# Designing a minibinder against YfaZ

The target is YfaZ from Acidihalobacter.

Target sequence: MRLSIIAGTVLLAASSAAMANGLDFQLSNKTAQLTFLTDSGLLGYSGAQLSFGGFTNSNNDYMGEVGLLVQGIPAGRSPLTFGLGVNAYAAHIHQWQDNVQALAISGLAKYTIPNRMPMAVVLDAHYAPEITTFSSGKSFTDVGLNYQIEVTPGATAYAGYRLLQTNVKNHGEYNLDDGFHVGIRLAF

Starting binder: QPPASSEELRRLIAAVERIEKTGVAPSAARLLRKLIENALEYKENGGVTFAEFPARSSRLFIDAVKAD

Predicted complex (target, then binder):
């Protein structure tokens, strides 16, 4: 039953993305996430990344997310890249049968390591305050820190840490993810 | 970031297959290999199956999660 709900959520997100240019697969001992990535040209203007993801953890929680992210390089040859965007989340917490939906503001900072290998450190942060968190949720936080390496043109491996946290009415702070992971991102 | 070529995707598949044979996290490696194979098929088929790539990828992911 829960896996059928996860299937439905991921298929709905995949159906709305009719055409995908990239894939991100992230895995830990307790979590898995699959994310489809495409250009915002699907929405009528180009230059932003549109993402659709499905997440599950070992507590039988599941979550879908849809994101839009604009990235830019500061003037000159700076090793820093910044991004700004929005993310929408819909999560089901199995333990209490609670649902949380959230609209978050997103920020990204990427430091490209100046060496011969295409390596970078990426910090991403997403926050939804109470006014944009709904149902059983009071807030929603998604923060990641990742070390990445481009193993071939169009394929990036990474390892890092993610805190995926919501404050739930009557139950307090709940972590959907709080751990280390590995992943790969493909552009094709 | 430039997209991966078909040849680069084939090399990545081979690398993941070698990892799969080591027995370190073989179910995860198998899933990753099949996801990359699906991406290669989509790329080489010119995208004519416009909803099929995400649907196949989603089904592979869900089936792997159910096995764990």
């Amino acid at each position: 039953m829960r896996l059928s709900i996860i299937a439905g959520t991921v298929l709905l997100a995949a159906s709305s993305a009719a055409m995908a240019n990239g894939l991100d697969f992230q895995l830990s001992n307790k979590t898995a996430q699959l994310t489809f990535l495409t250009d915002s040209g699907l929405l009528g203007y180009s230059g932003a990344q549109l993402s659709f993801g499905g997440f599950t953890n070992s507590n039988n929680d599941y979550m879908g997310e849809v994101g839009l992210l604009v990235q830019g390089i500061p003037a000159g040859r700076s090793p820093l890249t910044f991004g700004l965007g929005v993310n929408a989340y819909a999560a089901h917490i199995h333990q209490w049968q609670d649902n949380v939906q959230a609209l978050a503001i997103s920020g990204l900072a990427k430091y490209t390591i100046p060496n011969r290998m295409p390596m970078a450190v990426v910090l991403d942060a997403h926050y939804a305050p109470e006014i944009t968190t709904f149902s059983s949720g009071k807030s929603f936080t998604d923060v990641g820190l990742n070390y990445q390496i481009e193993v071939t043109p169009g394929a990036t491996a990474y390892a890092g840490y993610r805190l995926l946290q919501t404050n739930v009415k009557n139950h307090g702070e709940y972590n959907l993810d709080d751990g280390f992971h590995v992943g790969i991102r493909l552009a094709f | 970031q430039p997209p991966a070529s078909s040849e680069e995707l084939r090399r990545l598949i081979a690398a993941v297959e070698r990892i799969e044979k080591t027995g370190v996290a073989p179910s995860a490696a198998r899933l990753l290999r099949k996801l990359i194979e699906n991406a290669l098929e989509y790329k080489e088929n010119g995208g004519v199956t416009f909803a099929e790539f995400p649907a196949r990828s989603s089904r592979l992911f869900i089936d792997a999660v159910k096995a764990d």

Every structure and binding outcome here is a computed prediction, and none has been measured experimentally.

## Helices 2 and 3

What happens when Tyr42Gln and Phe53Thr remove two binder rings that rest on target Phe188, the second also on target Phe36? The mutant underperforms the starting design in silico. Binder Thr53 still meets target Phe188, while Gln42 only grazes it and target Asn21. Smaller polar side chains probably cover this aromatic patch poorly.

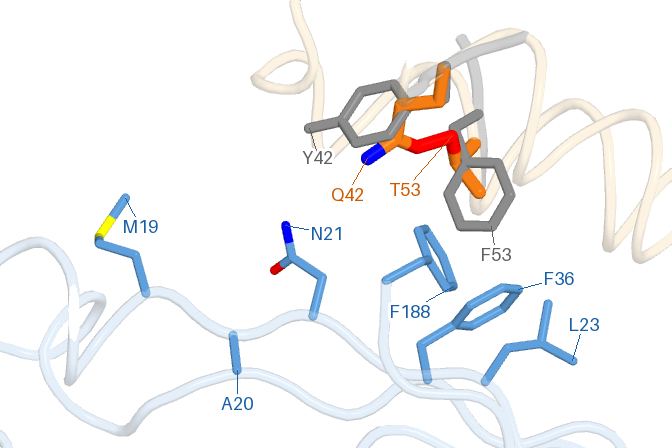
Tyr42Gln and Phe53Thr near target Phe36 and Phe188, with old side chains gray, new ones orange and target residues blue. Throughout, dashed lines are the polar contacts of just the one model drawn; the text goes by what most predictions agree on, which may be fewer bonds.

Binder Leu35 lies against target Leu23, Phe25 and Leu34, and binder Ile62 skims target Ile6. What about Leu35Ile with Ile62Trp? The pair is predicted to be strongly deleterious. No reliable binding arrangement emerges, so contacts cannot tell us which edit is responsible.

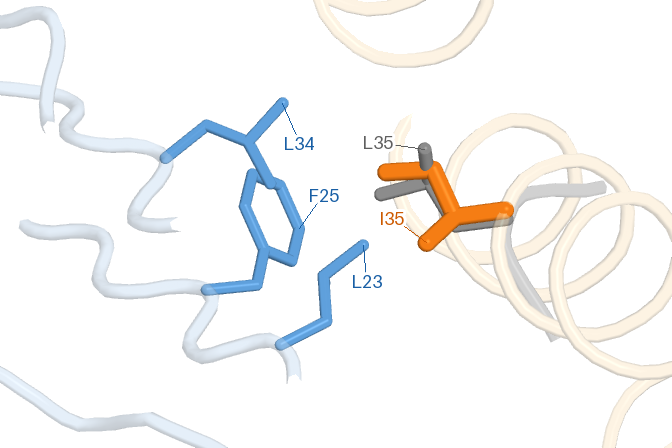
Leu35Ile beside target Leu23, Phe25 and Leu34.

## The N-terminal loop and the helices

How do Pro2Arg and Ala39Val fare, given that binder Pro2 shares a backbone hydrogen bond with target Gly154 and binder Ala39 touches target Phe188? They are predicted to boost binding, and this mutant becomes the current lead. Both contacts survive, while binder Arg2 reaches target Pro153 and binder Gln1 settles on target Gly154. A more engaged loop may help, as may valine's extra nonpolar surface.

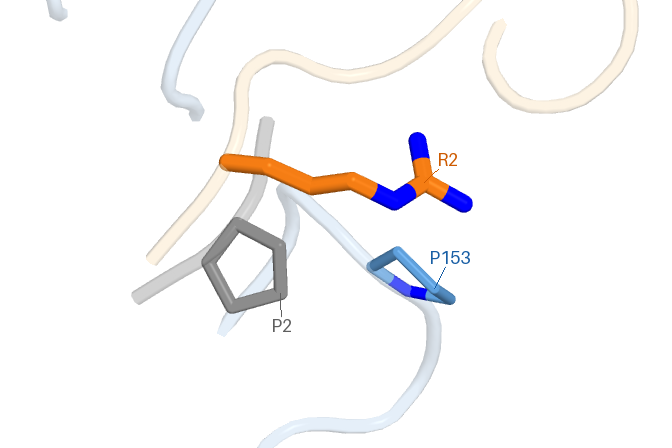
Pro2Arg beside target Pro153.

Binder Gln1 now touches target Glu150 and Gly154 and hydrogen-bonds to target Thr156, while binder Leu12 meets target Ile184. What follows from Gln1Ile with Leu12Glu? The mutant falls far below the current lead in silico and cannot be placed with confidence. Losing a polar side chain and putting charge at a nonpolar contact are both plausible costs.

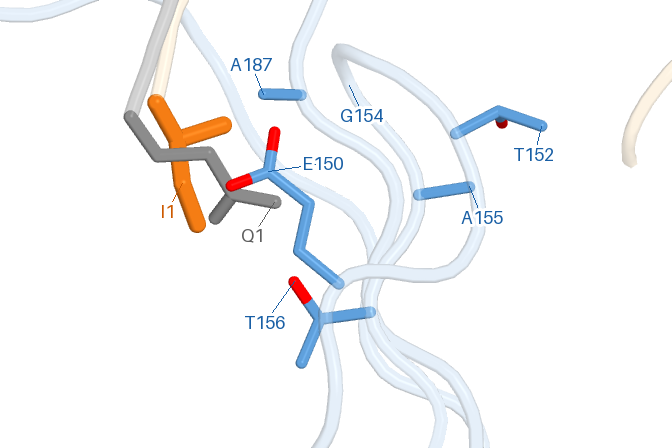
Gln1Ile near target Glu150, Gly154 and Thr156.

What if Leu35Val shortens the side chain on target Leu23, Phe25 and Leu34, while Ser58Phe enlarges one that brushes target Leu34 and Phe36? Predicted binding diminishes sharply. Binder Val35 keeps only target Leu23. Binder Phe58 reaches target Leu34 and Gly53, and binder Phe50 replaces Ser57 on target Phe36, but this apparently does not make up for the lost packing.

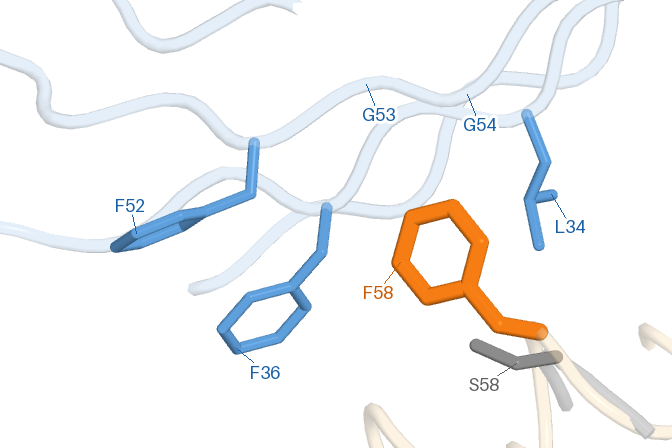
Ser58Phe near target Leu34, Phe36 and Gly53.

Binder Ala4 sits on target Gly154 and pairs its backbone with target Ala187, while binder Ala28 just reaches target Phe25 and Leu27. What do Ala4Tyr and Ala28Leu do? They are predicted to be highly deleterious. No dependable pose remains to inspect, though tyrosine may be too bulky where the backbones meet.

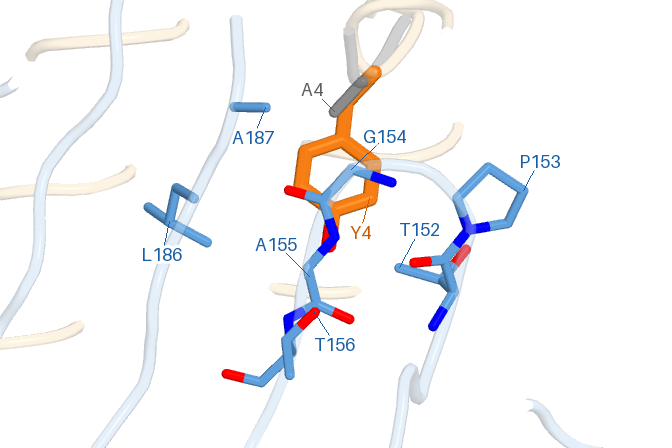
Ala4Tyr, laid onto the earlier design's pose, near target Gly154 and Ala187.

Binder Pro54 rests on target Phe36, and binder Ser58 lightly touches that ring and target Leu34. How does Pro54Lys with Ser58Ala compare? It greatly outperforms the current lead in silico, and both edits are carried forward. The contact partners are unchanged and do not explain the gain. Lysine and alanine generally favor helices more than proline and serine do, so helix 3 may be steadier.

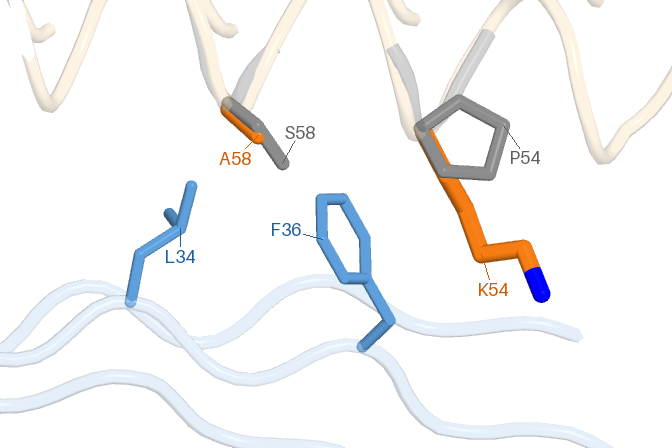
Pro54Lys and Ser58Ala beside target Leu34 and Phe36.

What of Pro3Arg, at a contact with target Phe188, together with Leu60Asp, at a position with no lasting target contact? The pair is predicted to be beneficial and joins the current lead. Binder Arg3 spans target Ala20, Ala187 and Phe188. Binder Arg2 gains a salt bridge to target Glu150 but loses its backbone bond to target Gly154. Binder Asp60 still has no steady partner, so the loop is the likelier cause, though neither edit is isolated.

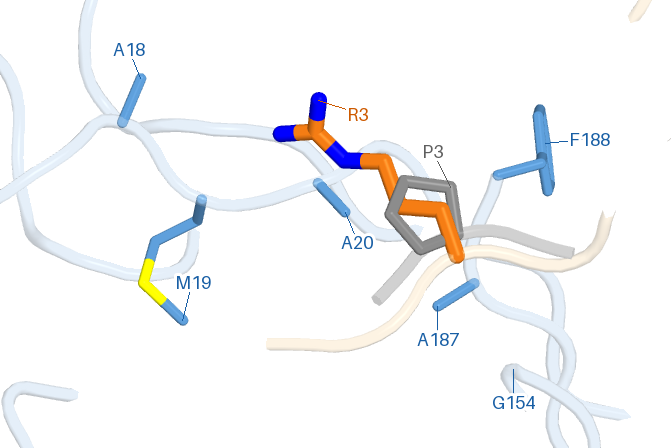
Pro3Arg near target Ala20, Ala187 and Phe188.

## The nonpolar strand surface

Binder Leu32 covers target Phe25 and Ile184, and binder Phe53 covers target Leu23, Phe36 and Phe188. What comes of Leu32Ile with Phe53Trp? The mutant underperforms in silico. Trp53 keeps its partners, but Ile32 loses target Ile184 and binder Phe50 leaves target Phe188. These losses may outweigh new packing of binder Arg2 on target Glu150 and binder Ala58 on target Phe36.

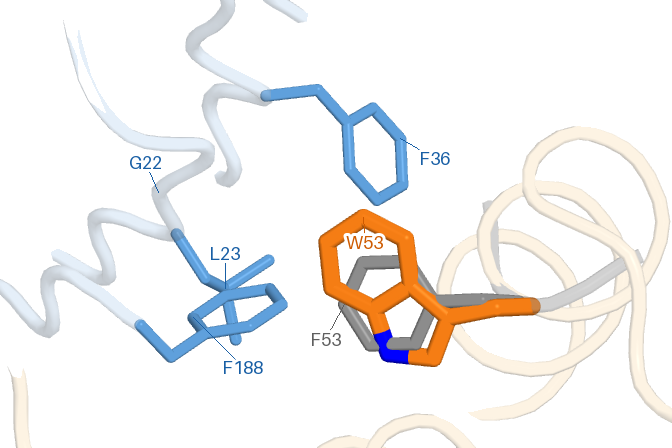
Phe53Trp among target Leu23, Phe36 and Phe188.

## Around target Ala20, Thr152 and Pro153

By now binder Gln1 lies against target Ala20 and hydrogen-bonds to its backbone, while binder Leu12 touches target Thr152. How do Gln1Ile and Leu12Arg perform? They are predicted to diminish binding severely, leaving no trustworthy pose. Isoleucine's side chain cannot hydrogen-bond, and position 12 may dislike either charge, but Gln1Ile accompanies both charged replacements, so the causes remain entangled.

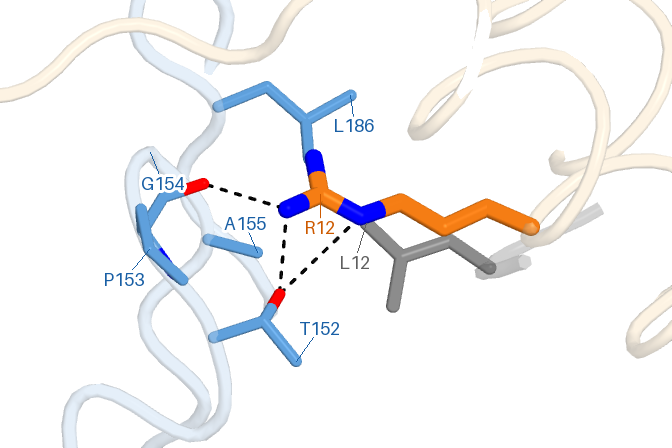
Leu12Arg near target Thr152, Pro153 and Leu186.

What if Gln1Leu changes that same contact with target Ala20, while Tyr42Ala removes a ring from target Phe188? The predicted effect is strongly deleterious. Neither new residue holds a stable contact, and binder Phe50 loses target Thr38, suggesting that the interface loosens in several places.

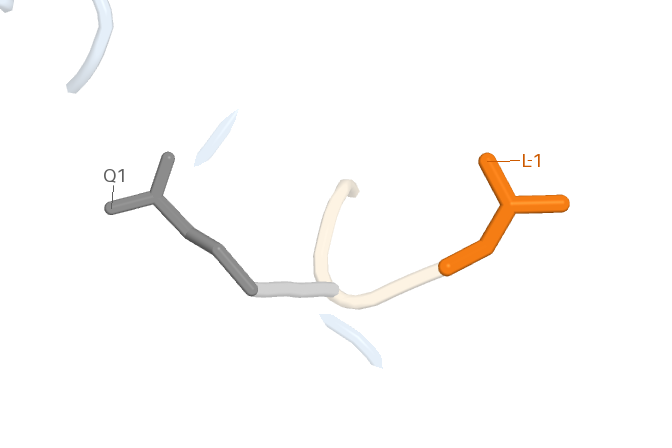
Gln1Leu, with the old binder laid onto the new pose and no target residue near enough to draw.

Binder Arg3 stretches across target Ala20, Ala187 and Phe188, and binder Leu12 leans on target Thr152. Where does Arg3Phe with Leu12Gln land? It underperforms the current lead in silico. Phe3 keeps the same partners and Gln12 hydrogen-bonds to target Thr152, so the contacts offer no clear explanation.

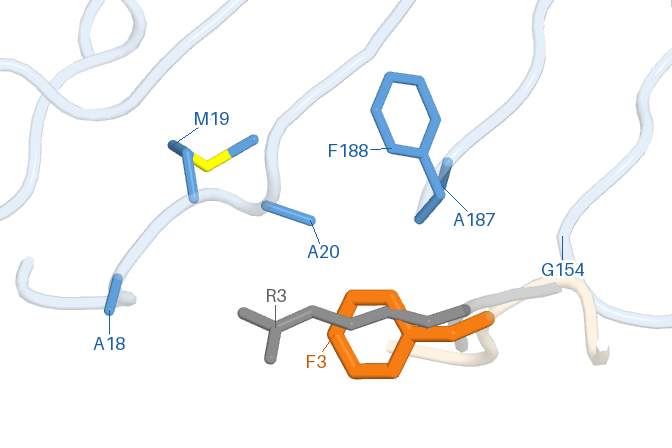
Arg3Phe beside target Ala20, Ala187 and Phe188.

What happens with Glu8Met, where the binder meets target Pro153, and Leu31Ile, where it meets target Phe25? Modelled binding diminishes greatly, and the binder's placement becomes uncertain. Losing the charge might matter, or isoleucine's branch near the backbone might disturb helix 2.

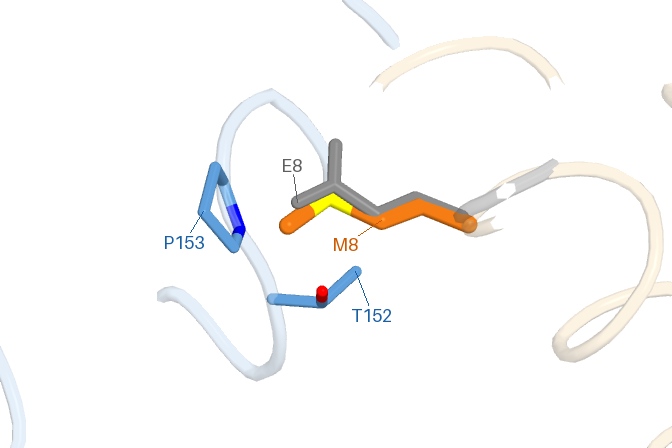
Glu8Met, laid onto the earlier design's pose, near target Thr152 and Pro153.

## Binder position 3 and the helical contacts

What if Arg3Asp reverses the charge beside target Ala20, Ala187 and Phe188, while Leu32Ala trims the side chain on target Phe25 and Ile184? The mutant underperforms by a wide margin in silico. Asp3 retains only target Phe188, and Ala32 only target Phe25. Other contacts shift, with binder Leu12 moving from target Thr152 to Ile184, but the shorter side chains probably leave too much uncovered.

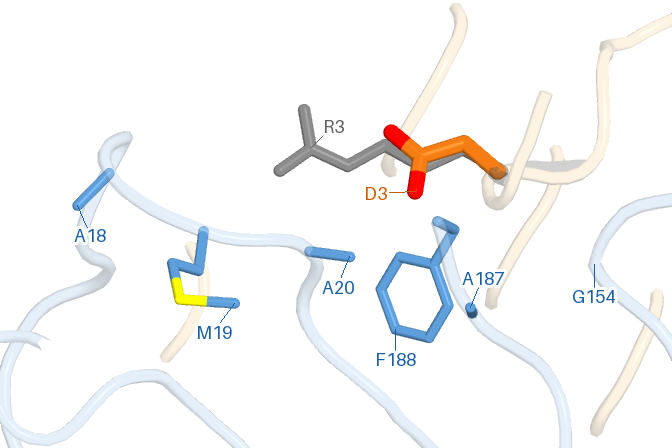
Arg3Asp near target Ala20, Ala187 and Phe188.

How about Arg3Trp at that same loop site, with Lys54Val where the binder rests on target Phe36? The pair is predicted to be deleterious. Trp3 touches target Ala18 and Ala20 but gives up Ala187 and Phe188. Val54 keeps target Phe36 and adds target Phe52, which binder Phe50 also gains while losing target Phe188. Thinner coverage of that terminal residue may be the cost.

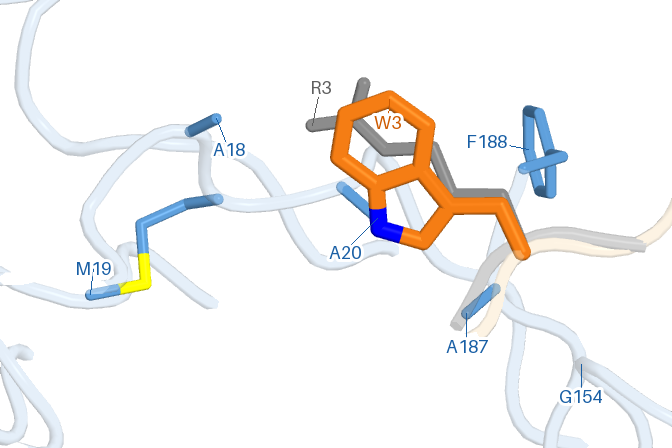
Arg3Trp near target Ala18, Ala20 and Phe188.

And what if Arg3Gln replaces that arginine, while Leu35Ile reshapes the contact with target Leu23, Phe25 and Leu34? Binding is predicted to diminish steeply. Gln3 keeps arginine's partners, whereas Ile35 loses target Phe25. Leucine's reach may be important, which fits every mutant at position 35, although each carries another edit.

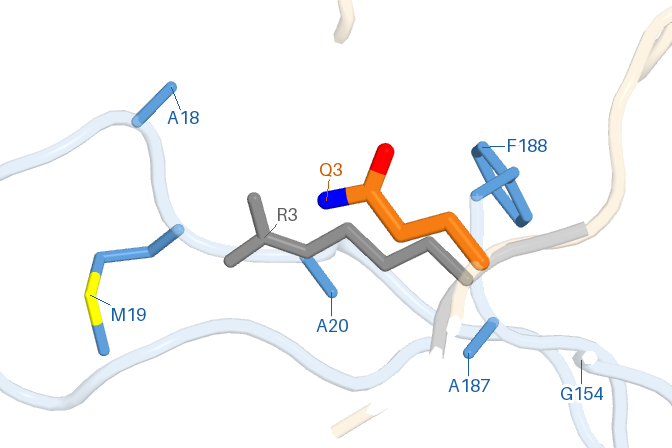
Arg3Gln beside target Ala20, Ala187 and Phe188.

Binder Glu8 touches target Pro153, and binder Ser57 touches target Phe36. What does Glu8Met with Ser57Leu give? This mutant heavily underperforms in silico, with no reliable pose. Both mutants containing Glu8Met behave this way, casting suspicion on it, though Leu57 could also crowd the target's ring.

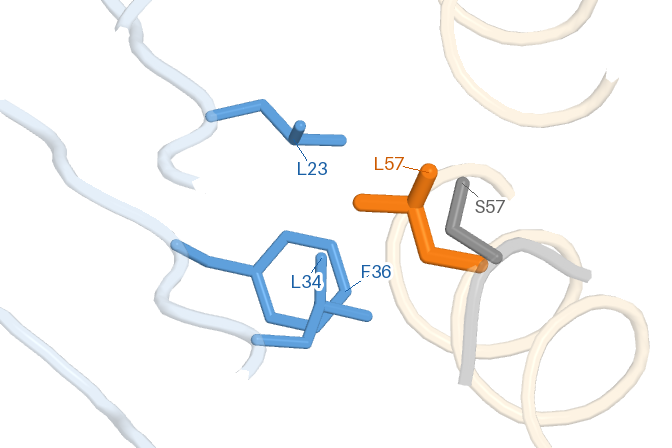
Ser57Leu, laid onto the earlier design's pose, near target Leu23, Leu34 and Phe36.

## The whole interface

The best design carries Pro2Arg, Pro3Arg, Ala39Val, Pro54Lys, Ser58Ala and Leu60Asp. It far outperforms the start in silico, with a confidently predicted interface.

Final binder: QRRASSEELRRLIAAVERIEKTGVAPSAARLLRKLIENVLEYKENGGVTFAEFKARSARDFIDAVKAD

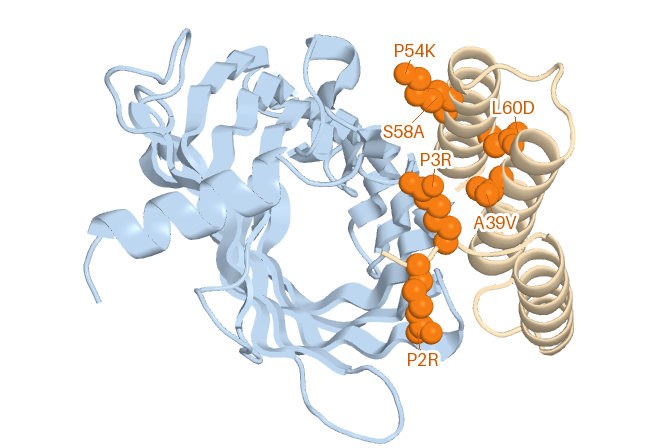
The final complex, with the target pale blue, the binder pale orange and side chains that differ from the start as orange spheres.

What does YfaZ want from a binder? The predictions favor nonpolar coverage of its strands: binder leucines 31, 32 and 35 and Phe61 around target Phe25, binder Ile36 on target Leu186, and binder Val39, Tyr42, Phe50 and Phe53 around target Phe188. Near target Phe36, they favor helix-friendly Lys54 and Ala58 in the binder.

In the binder's loop, they favor polar Gln1, arginines at 2 and 3, and a small Ala4 whose backbone pairs with target Ala187, supported by Glu8 and Leu12 in helix 1. Because every edit comes paired, advice on single positions is inference, but the predictions argue against shortening or rebranching the contact leucines, removing the aromatic rings, charging position 12 or enlarging position 4.